# Fitting a minibinder to a bacterial NAD(+) diphosphatase

The surface covered by this binder combines exposed strands with loops bearing tyrosines, a methionine and several charged side chains. It belongs to an NAD(+) diphosphatase from Bacillota, and the binder is a 66-residue helical protein. All structures and changes in binding described here come from computation, not experiment.

Target sequence: MFYKTMTYCPECGHPLEKKFLEHEGDIPYCSQCESFRFPVFNTAISAILFNETHDKILLIKQYNMPQHILLAGYVSQGENAEATVAREINEELGLTVKSLTFNATKYYERSNSLMINFAVTVTGDVNPNYEIDDWDWFSIAEAKRAIKDGSLAEQFLLEFLAKI

Starting binder: SLYEKLKGFSEEELKQYFSEEFRKAFALYAAQQGEGLTEEEEEEIYEYLRKFFRKQYEKYYNLLFG

A model of the two together, with the target as the first chain:
């Protein structure tokens, strides 16, 4: 369970109803405020981290969990996604972004999150924060094997590799 | 550091901080697993992260108020 569905008006507390809005579909509506209450969702980034020669990908493990995953983080209010990428990479791994390229997005319904993926070239030495248990540089082939089959990380990696 | 960020928090602010960090970590980690995540796998991740963040809360509670 990630979120409460919006069932009450955030302004006045009145129960929301669904009301059809052309081009948007059924949108929560407060009859008391006479206002549509457009759904909100989380916005996050994930990053495929390449070394400068682009022959290695950095993968991480977090929270003592066994799976290799991509670096990811939430976009803060008022922050552009590109800035979030640089901030999260520096905060979690101590690395510096040299360049970045948008790859793809995916809305994940169970967590009500829009994931925005970037392919990123990084420099510097890894200096992990408390969230990172382990990390390593993988060849492209090793990264494909290390990432969980069917995961969003796999989808993003394969999608990017198909473009280059 | 995390300690520097958290010093000065009340007990209630500390609880709220780690509760939100747990919620965000779970949502983001689950999303990375993809749409094939089973309810059983989701529950395992949920319970694991709940314990992880409870331990973090207890650590910082002791550092700040012990």
């Amino acid at each position: 369970m990630f979120y409460k569905t919006m069932t009450y008006c955030p302004e006045c507390g009145h129960p929301l109803e669904k009301k059809f809005l052309e081009h948007e579909g059924d949108i929560p509506y407060c009859s008391q405020c006479e206002s549509f209450r457009f759904p909100v969702f989380n916005t996050a980034i994930s990053a495929i981290l390449f070394n400068e020669t682009h022959d290695k990908i950095l993968l991480i493990k977090q929270y003592n969990m066994p799976q290799h995953i991509l670096l990811a983080g939430y976009v803060s209010q008022g922050e552009n996604a590109e800035a979030t990428v640089a901030r999260e990479i520096n905060e979690e791994l101590g690395l510096t972004v040299k360049s970045l390229t948008f790859n793809a997005t995916k809305y994940y319904e169970r967590s009500n999150s829009l994931m925005i993926n970037f392919a990123v070239t990084v420099t510097g030495d890894v200096n992990p924060n408390y969230e990172i248990d382990d990390w390593d540089w993988f060849s492209i082939a090793e990264a494909k094997r290390a990432i969980k089959d069917g995961s969003l990380a796999e989808q993003f990696l394969l999608e990017f590799l198909a473009k280059i | 550091s995390l300690y520097e960020k958290l010093k000065g928090f009340s007990e209630e602010e500390l609880k709220q901080y780690f509760s939100e960090e747990f919620r965000k970590a779970f949502a983001l980690y689950a999303a990375q697993q993809g749409e094939g995540l089973t309810e059983e796998e989701e529950e395992e991740i949920y319970e694991y992260l709940r314990k992880f963040f409870r331990k973090q809360y207890e650590k910082y509670y002791n550092l700040l108020f012990g």

The binder's helix 2 lies across the target's strands, while helix 3 runs beside the loop holding the target's Tyr63 and Met65. Each variant is built on and compared with the reference, the best design so far.

## Helix 2 and its neighbours

What does A31I+Q33M+E43K do to the starting binder? Predicted affinity is higher, and this becomes the reference. In helix 2, Ile31 keeps alanine's contact with the target's Tyr108 and also reaches Met115, plausibly filling nonpolar space. Met33 trades hydrogen bonds to the target's Gln67 and Lys148 for packing against that lysine. Binder Lys43 makes no lasting contact, and no single substitution can take the credit.

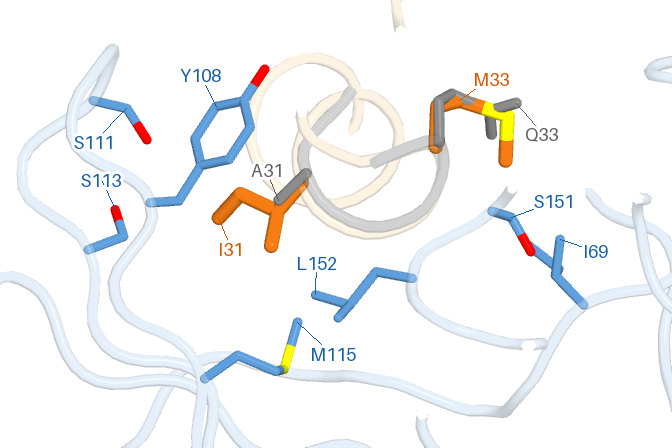
Q33M and A31I near the target's Tyr108, Met115 and Ile69, with old side chains gray, new ones orange and target residues blue. In every panel, a dashed line is a polar contact in that particular model; only those that persist from model to model count as bonds in the text.

How does A27S+M33L+F52T+F53M fare? It is far less likely to bind, by the model. Ser27 gains a hydrogen bond to the target's Tyr74, and Leu33 still rests on Lys148. In helix 3, however, replacing both phenylalanines gives up their packing on the target's Tyr63 and Tyr130, the likeliest cost.

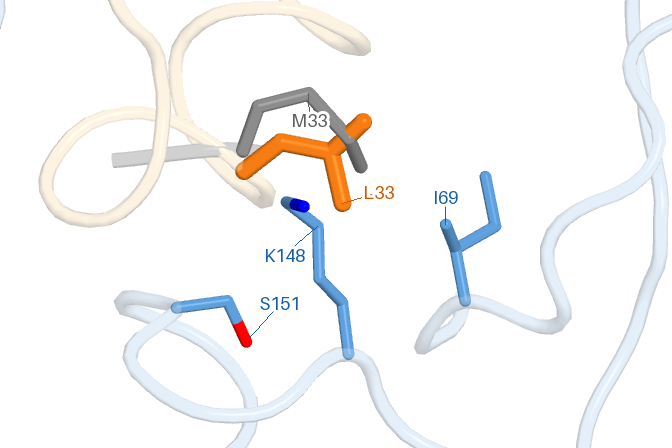
M33L beside the target's Ile69, Lys148 and Ser151.

What about L37A+F52I, which alters a loop and helix 3? Predicted affinity falls sharply. Binder position 37 only grazes the target with either residue. Ile52 hardly reaches the target's Tyr63 and loses Tyr130, suggesting that a branched hydrophobic side chain is a poor substitute for a flat ring here.

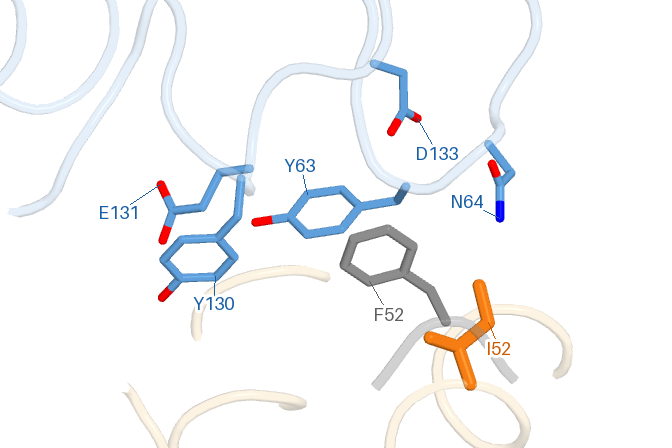
F52I among the target's Tyr63, Tyr130 and Glu131.

Where does A25G+A27N+Q32N+F52H lead? The model makes it less likely to bind. Asn27 hydrogen-bonds to the target's Tyr74, and Asn32 keeps glutamine's hydrogen bonds but stops packing on Leu70. Gly25 gives up most of its contact with the target's Tyr63, and His52 holds Tyr63 without Tyr130. Glycine may also weaken the helix.

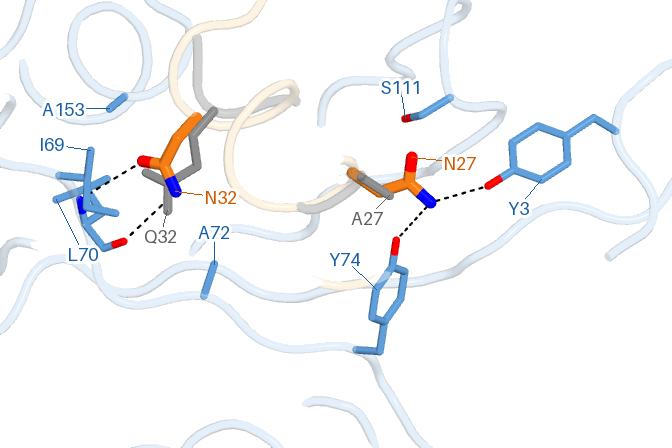
Q32N and A27N with the target's Leu70, Tyr74 and Ser111.

What happens with A25Y+A30W+L37E? Predicted affinity is much lower, despite new contacts. Tyr25 hydrogen-bonds to the target's Glu131, Trp30 to Tyr108, and Glu37 forms a salt bridge with Lys148. Meanwhile, binder Leu49 loses the target's Tyr63 and Phe52 loses Tyr130, so the two bulky rings may disturb the existing fit.

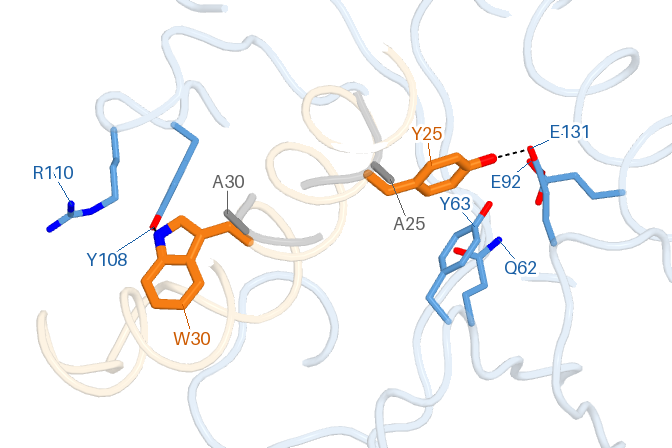
A25Y and A30W with the target's Tyr63, Glu131, Tyr108 and Arg110.

## Helix 3 and the Tyr130 loop

How does A27D+Q56Y compare with the reference? This variant is more likely to bind, by the model, and is carried forward. Asp27, like alanine, just brushes the target's Tyr74. In helix 3, Tyr56 takes over glutamine's packing on the target's Tyr130, perhaps with a broader face, and binder Phe52 now also touches Glu131. These small contact changes explain the gain only partly.

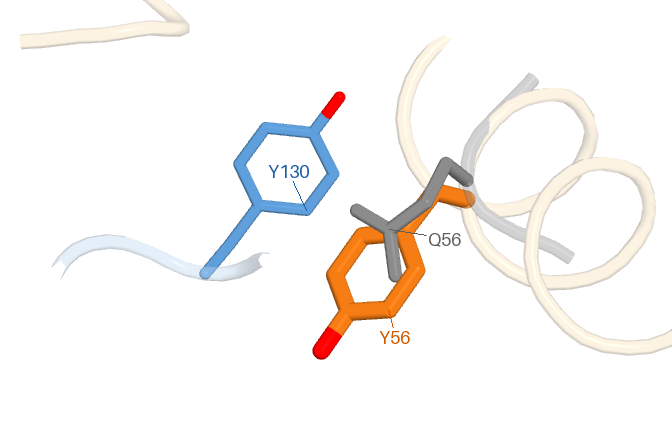
Q56Y next to the target's Tyr130.

What follows from I45A+F52N+F53W, all in helix 3? Predicted affinity drops steeply. Ala45 scarcely reaches the target's Met65, which isoleucine packed against. Neither Asn52 nor Trp53 holds a steady contact, whereas both phenylalanines met the target's Tyr63 and Tyr130. Being aromatic appears insufficient at position 53.

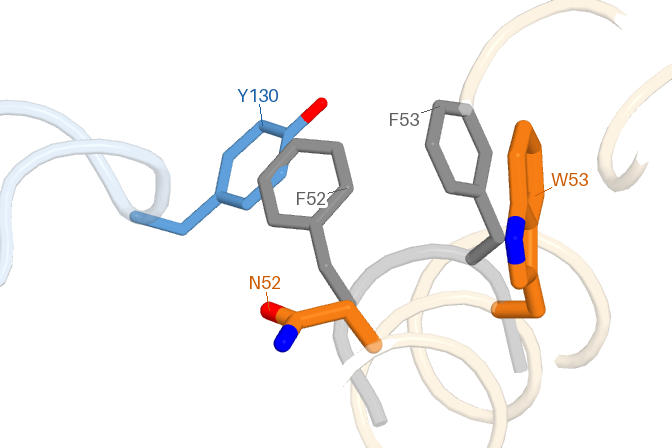
F52N and F53W near the target's Tyr130, with the old binder laid onto the new pose.

## The strands and the loops around them

What is the effect of Y29Q+Q32K+E35L+L49S? Binding becomes far less likely, by the model, which cannot place the binder reliably. In the reference, Tyr29 packs on the target's Tyr63, Met65 and Ile69, while Gln32 hydrogen-bonds to the Leu70 backbone. Glu35 pairs with the target's Lys106, and Leu49 covers Tyr63 and Met65. Changing all four may remove too much support, but the new contacts cannot be read.

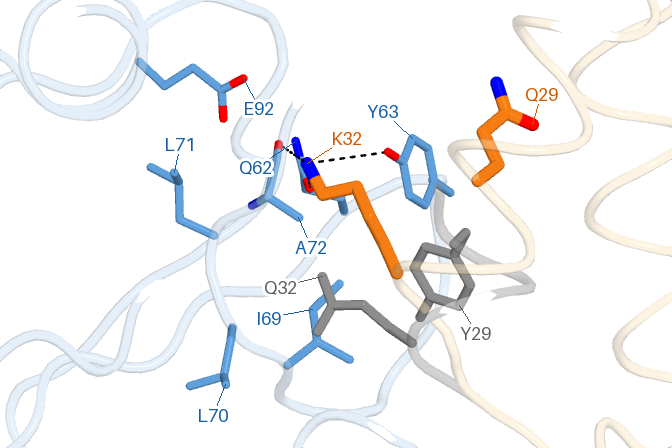
Q32K and Y29Q near the target's Tyr63, Ile69 and Leu70.

And A30W+M33N+E35Y+I45V? Its predicted affinity is far lower. Trp30 again meets the target's Tyr108 and Arg110, and Val45 keeps Met65. Asn33 gives up packing on the target's Lys148, while Tyr35 exchanges the Lys106 salt bridge for packing around Tyr108 and Leu152. Binder Tyr29 also loses the target's Tyr63, and Gln32 loses Ile69, hinting that helix 2 sits less well.

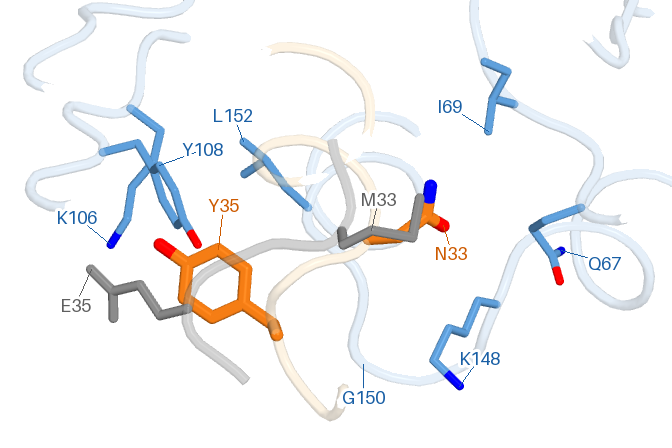
E35Y and M33N with the target's Lys106, Tyr108, Lys148 and Leu152.

What does E21D+L28F+Y56F bring? The model rates it much less likely to bind. Asp21, like glutamate, stays near the target's similarly charged Glu131. Phe28 adds the target's Ala44 and Met115 to leucine's contacts with Ala72, Gly73 and Tyr74. Yet binder Tyr29 loses Tyr63, and Phe56 no longer holds Tyr130. The larger residue at 28, the missing hydroxyl at 56, or both could be responsible.

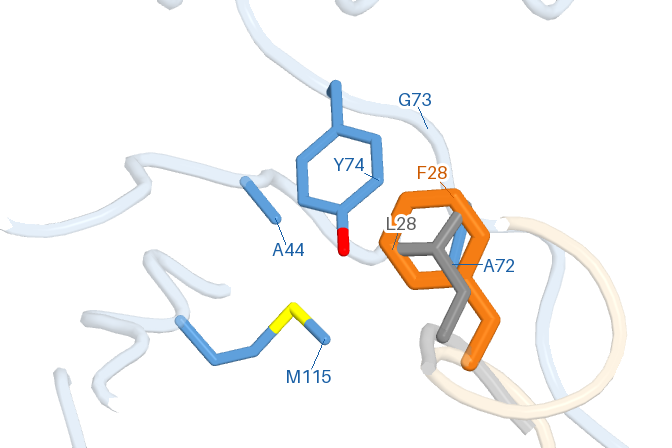
L28F against the target's Ala44, Ala72, Gly73, Tyr74 and Met115.

## Around Tyr63 and Tyr74

How does the binder respond to A30M+Y48N+L49T+F52H? Predicted affinity rises, making this the new reference. Met30 only skims the target. Asn48 keeps tyrosine's packing on the target's Asn64 and Met65 and adds a hydrogen bond through backbone, while Thr49 retains Tyr63 but not Met65. His52 packs on the target's Tyr63 and Tyr130 and hydrogen-bonds to the Tyr130 backbone. Histidine missed Tyr130 in the earlier F52H variant, so its value probably depends on its neighbours.

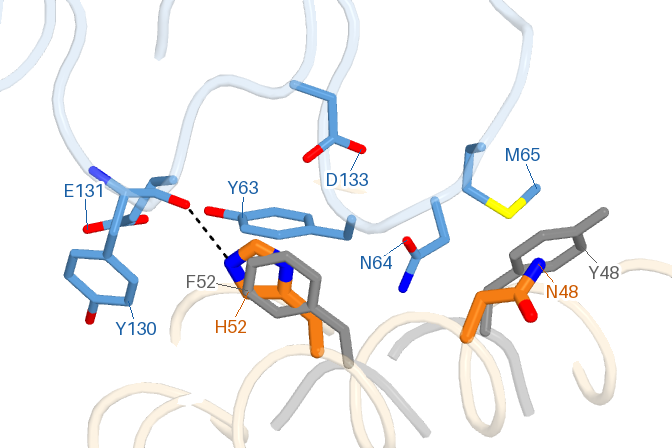
F52H and Y48N with the target's Tyr63, Asn64, Met65 and Tyr130.

What comes of K24E+L28F in helix 2? Predicted affinity is lower. Glu24 packs on the target's Tyr74 as lysine did, while Phe28 gains Ala44 and loses Ala72. Both Phe28 variants fall behind, suggesting that leucine fits this strand surface better, though the charge reversal may contribute here.

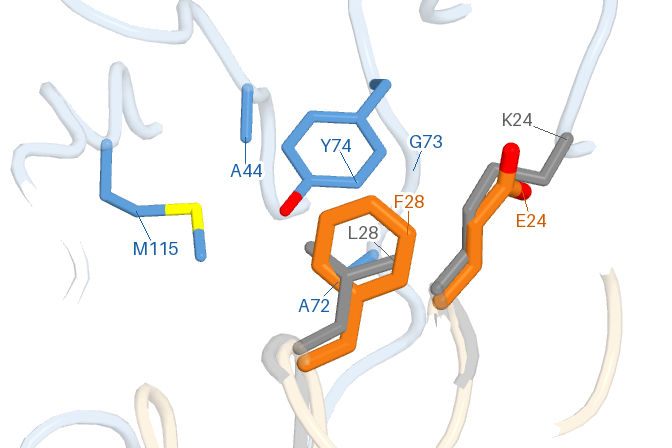
L28F and K24E by the target's Ala44, Ala72 and Tyr74.

Where does L2E+I31Y+Q32L+H52Y land? By the model, it is less likely to bind. In helix 1, Glu2 still touches the target's Tyr130. Tyr31 adds hydrogen bonds to the target's backbone, and Tyr52 keeps histidine's contacts while bonding to Asp133. Leu32 cannot make glutamine's hydrogen bond to the target's Leu70 backbone, and binder Ile45 loses Met65. Those losses may outweigh the additions.

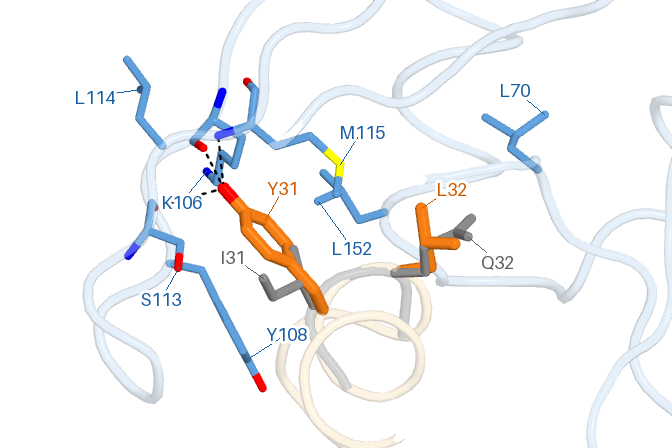
Q32L and I31Y with the target's Leu70, Tyr108, Ser113 and Met115.

What do the helix 3 substitutions I45V+F53N do? They lower predicted affinity. Val45 still packs on the target's Met65, but Asn53 keeps none of phenylalanine's contacts with Tyr63, Tyr130 and Glu131. Losing that ring is the more visible explanation.

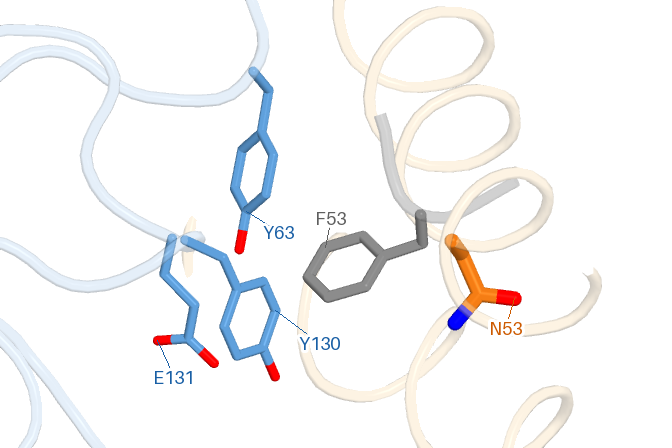
F53N near the target's Tyr63, Tyr130 and Glu131.

How does K24F+I45F+H52V turn out? Predicted affinity is far below that of the reference. Phe24 makes only glancing contact with the target's Tyr74, where lysine packed, although Phe45 reaches Tyr63 as well as Met65. Val52 loses both packing and hydrogen bond to the target's Tyr130, and binder Phe53 loses Tyr130 too. A weaker hold on that loop is a plausible cause.

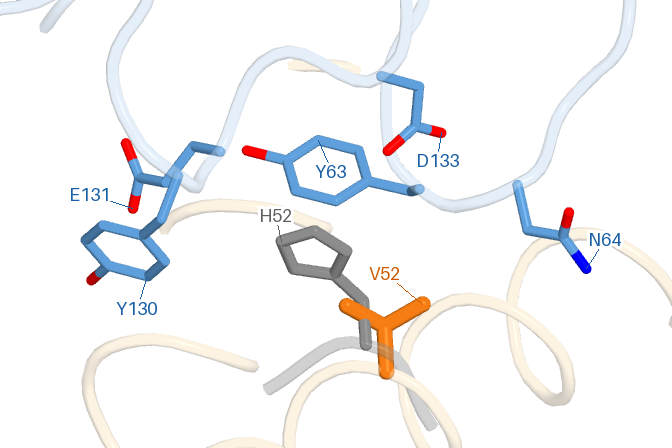
H52V among the target's Tyr63, Tyr130 and Asp133.

What about Q32L+G34W+H52I? The variant is less likely to bind, by the model. Trp34, in the loop after helix 2, packs on the target's Lys106, Tyr108 and Leu152, where glycine had little contact. But Leu32 again lacks the hydrogen bond to the target's Leu70, and Ile52 lets go of Tyr130. The added packing apparently does not compensate.

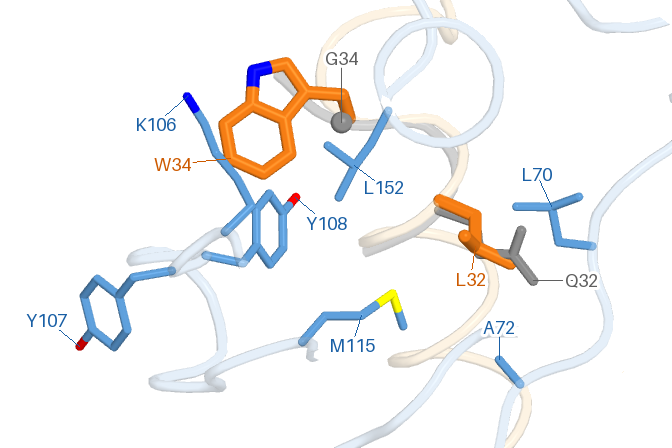
Q32L and G34W with the target's Leu70, Lys106, Tyr108 and Leu152.

## The whole interface

The best design combines A31I+Q33M+E43K, A27D+Q56Y and A30M+Y48N+L49T+F52H. Its interface is modelled with confidence, and its predicted affinity is far higher than the starting binder's.

Final binder: SLYEKLKGFSEEELKQYFSEEFRKAFDLYMIQMGEGLTEEEEKEIYENTRKHFRKYYEKYYNLLFG

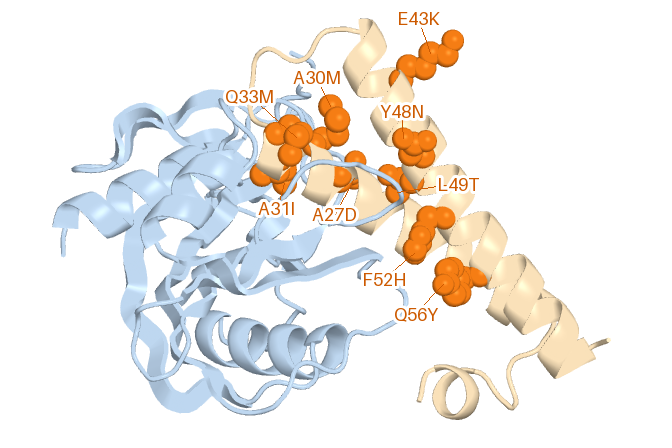
The final complex, with the target pale blue, the binder pale orange and side chains that differ from the start as orange spheres.

Because substitutions came in groups, advice on single positions is inference. In the binder's helix 2, the predictions favor leucine at 28 over the target's Ala72 to Tyr74, tyrosine at 29 against Tyr63 and Ile69, and isoleucine at 31 against Tyr108 and Met115. They also favor glutamine at 32, which both packs and hydrogen-bonds to the target's Leu70 backbone, with methionine at 33 along Lys148.

In helix 3, they favor isoleucine at 45 on the target's Met65, and rings around Tyr63 and Tyr130: phenylalanine at 53, tyrosine at 56, and phenylalanine or histidine at 52, the latter alongside binder Asn48 and Thr49.

The predictions disfavor non-aromatic residues at binder position 52, replacements for Gln32 or Phe53, phenylalanine at 28 and tryptophan at 30. Extra contacts from a bulky side chain are a poor guide when established ones slip away.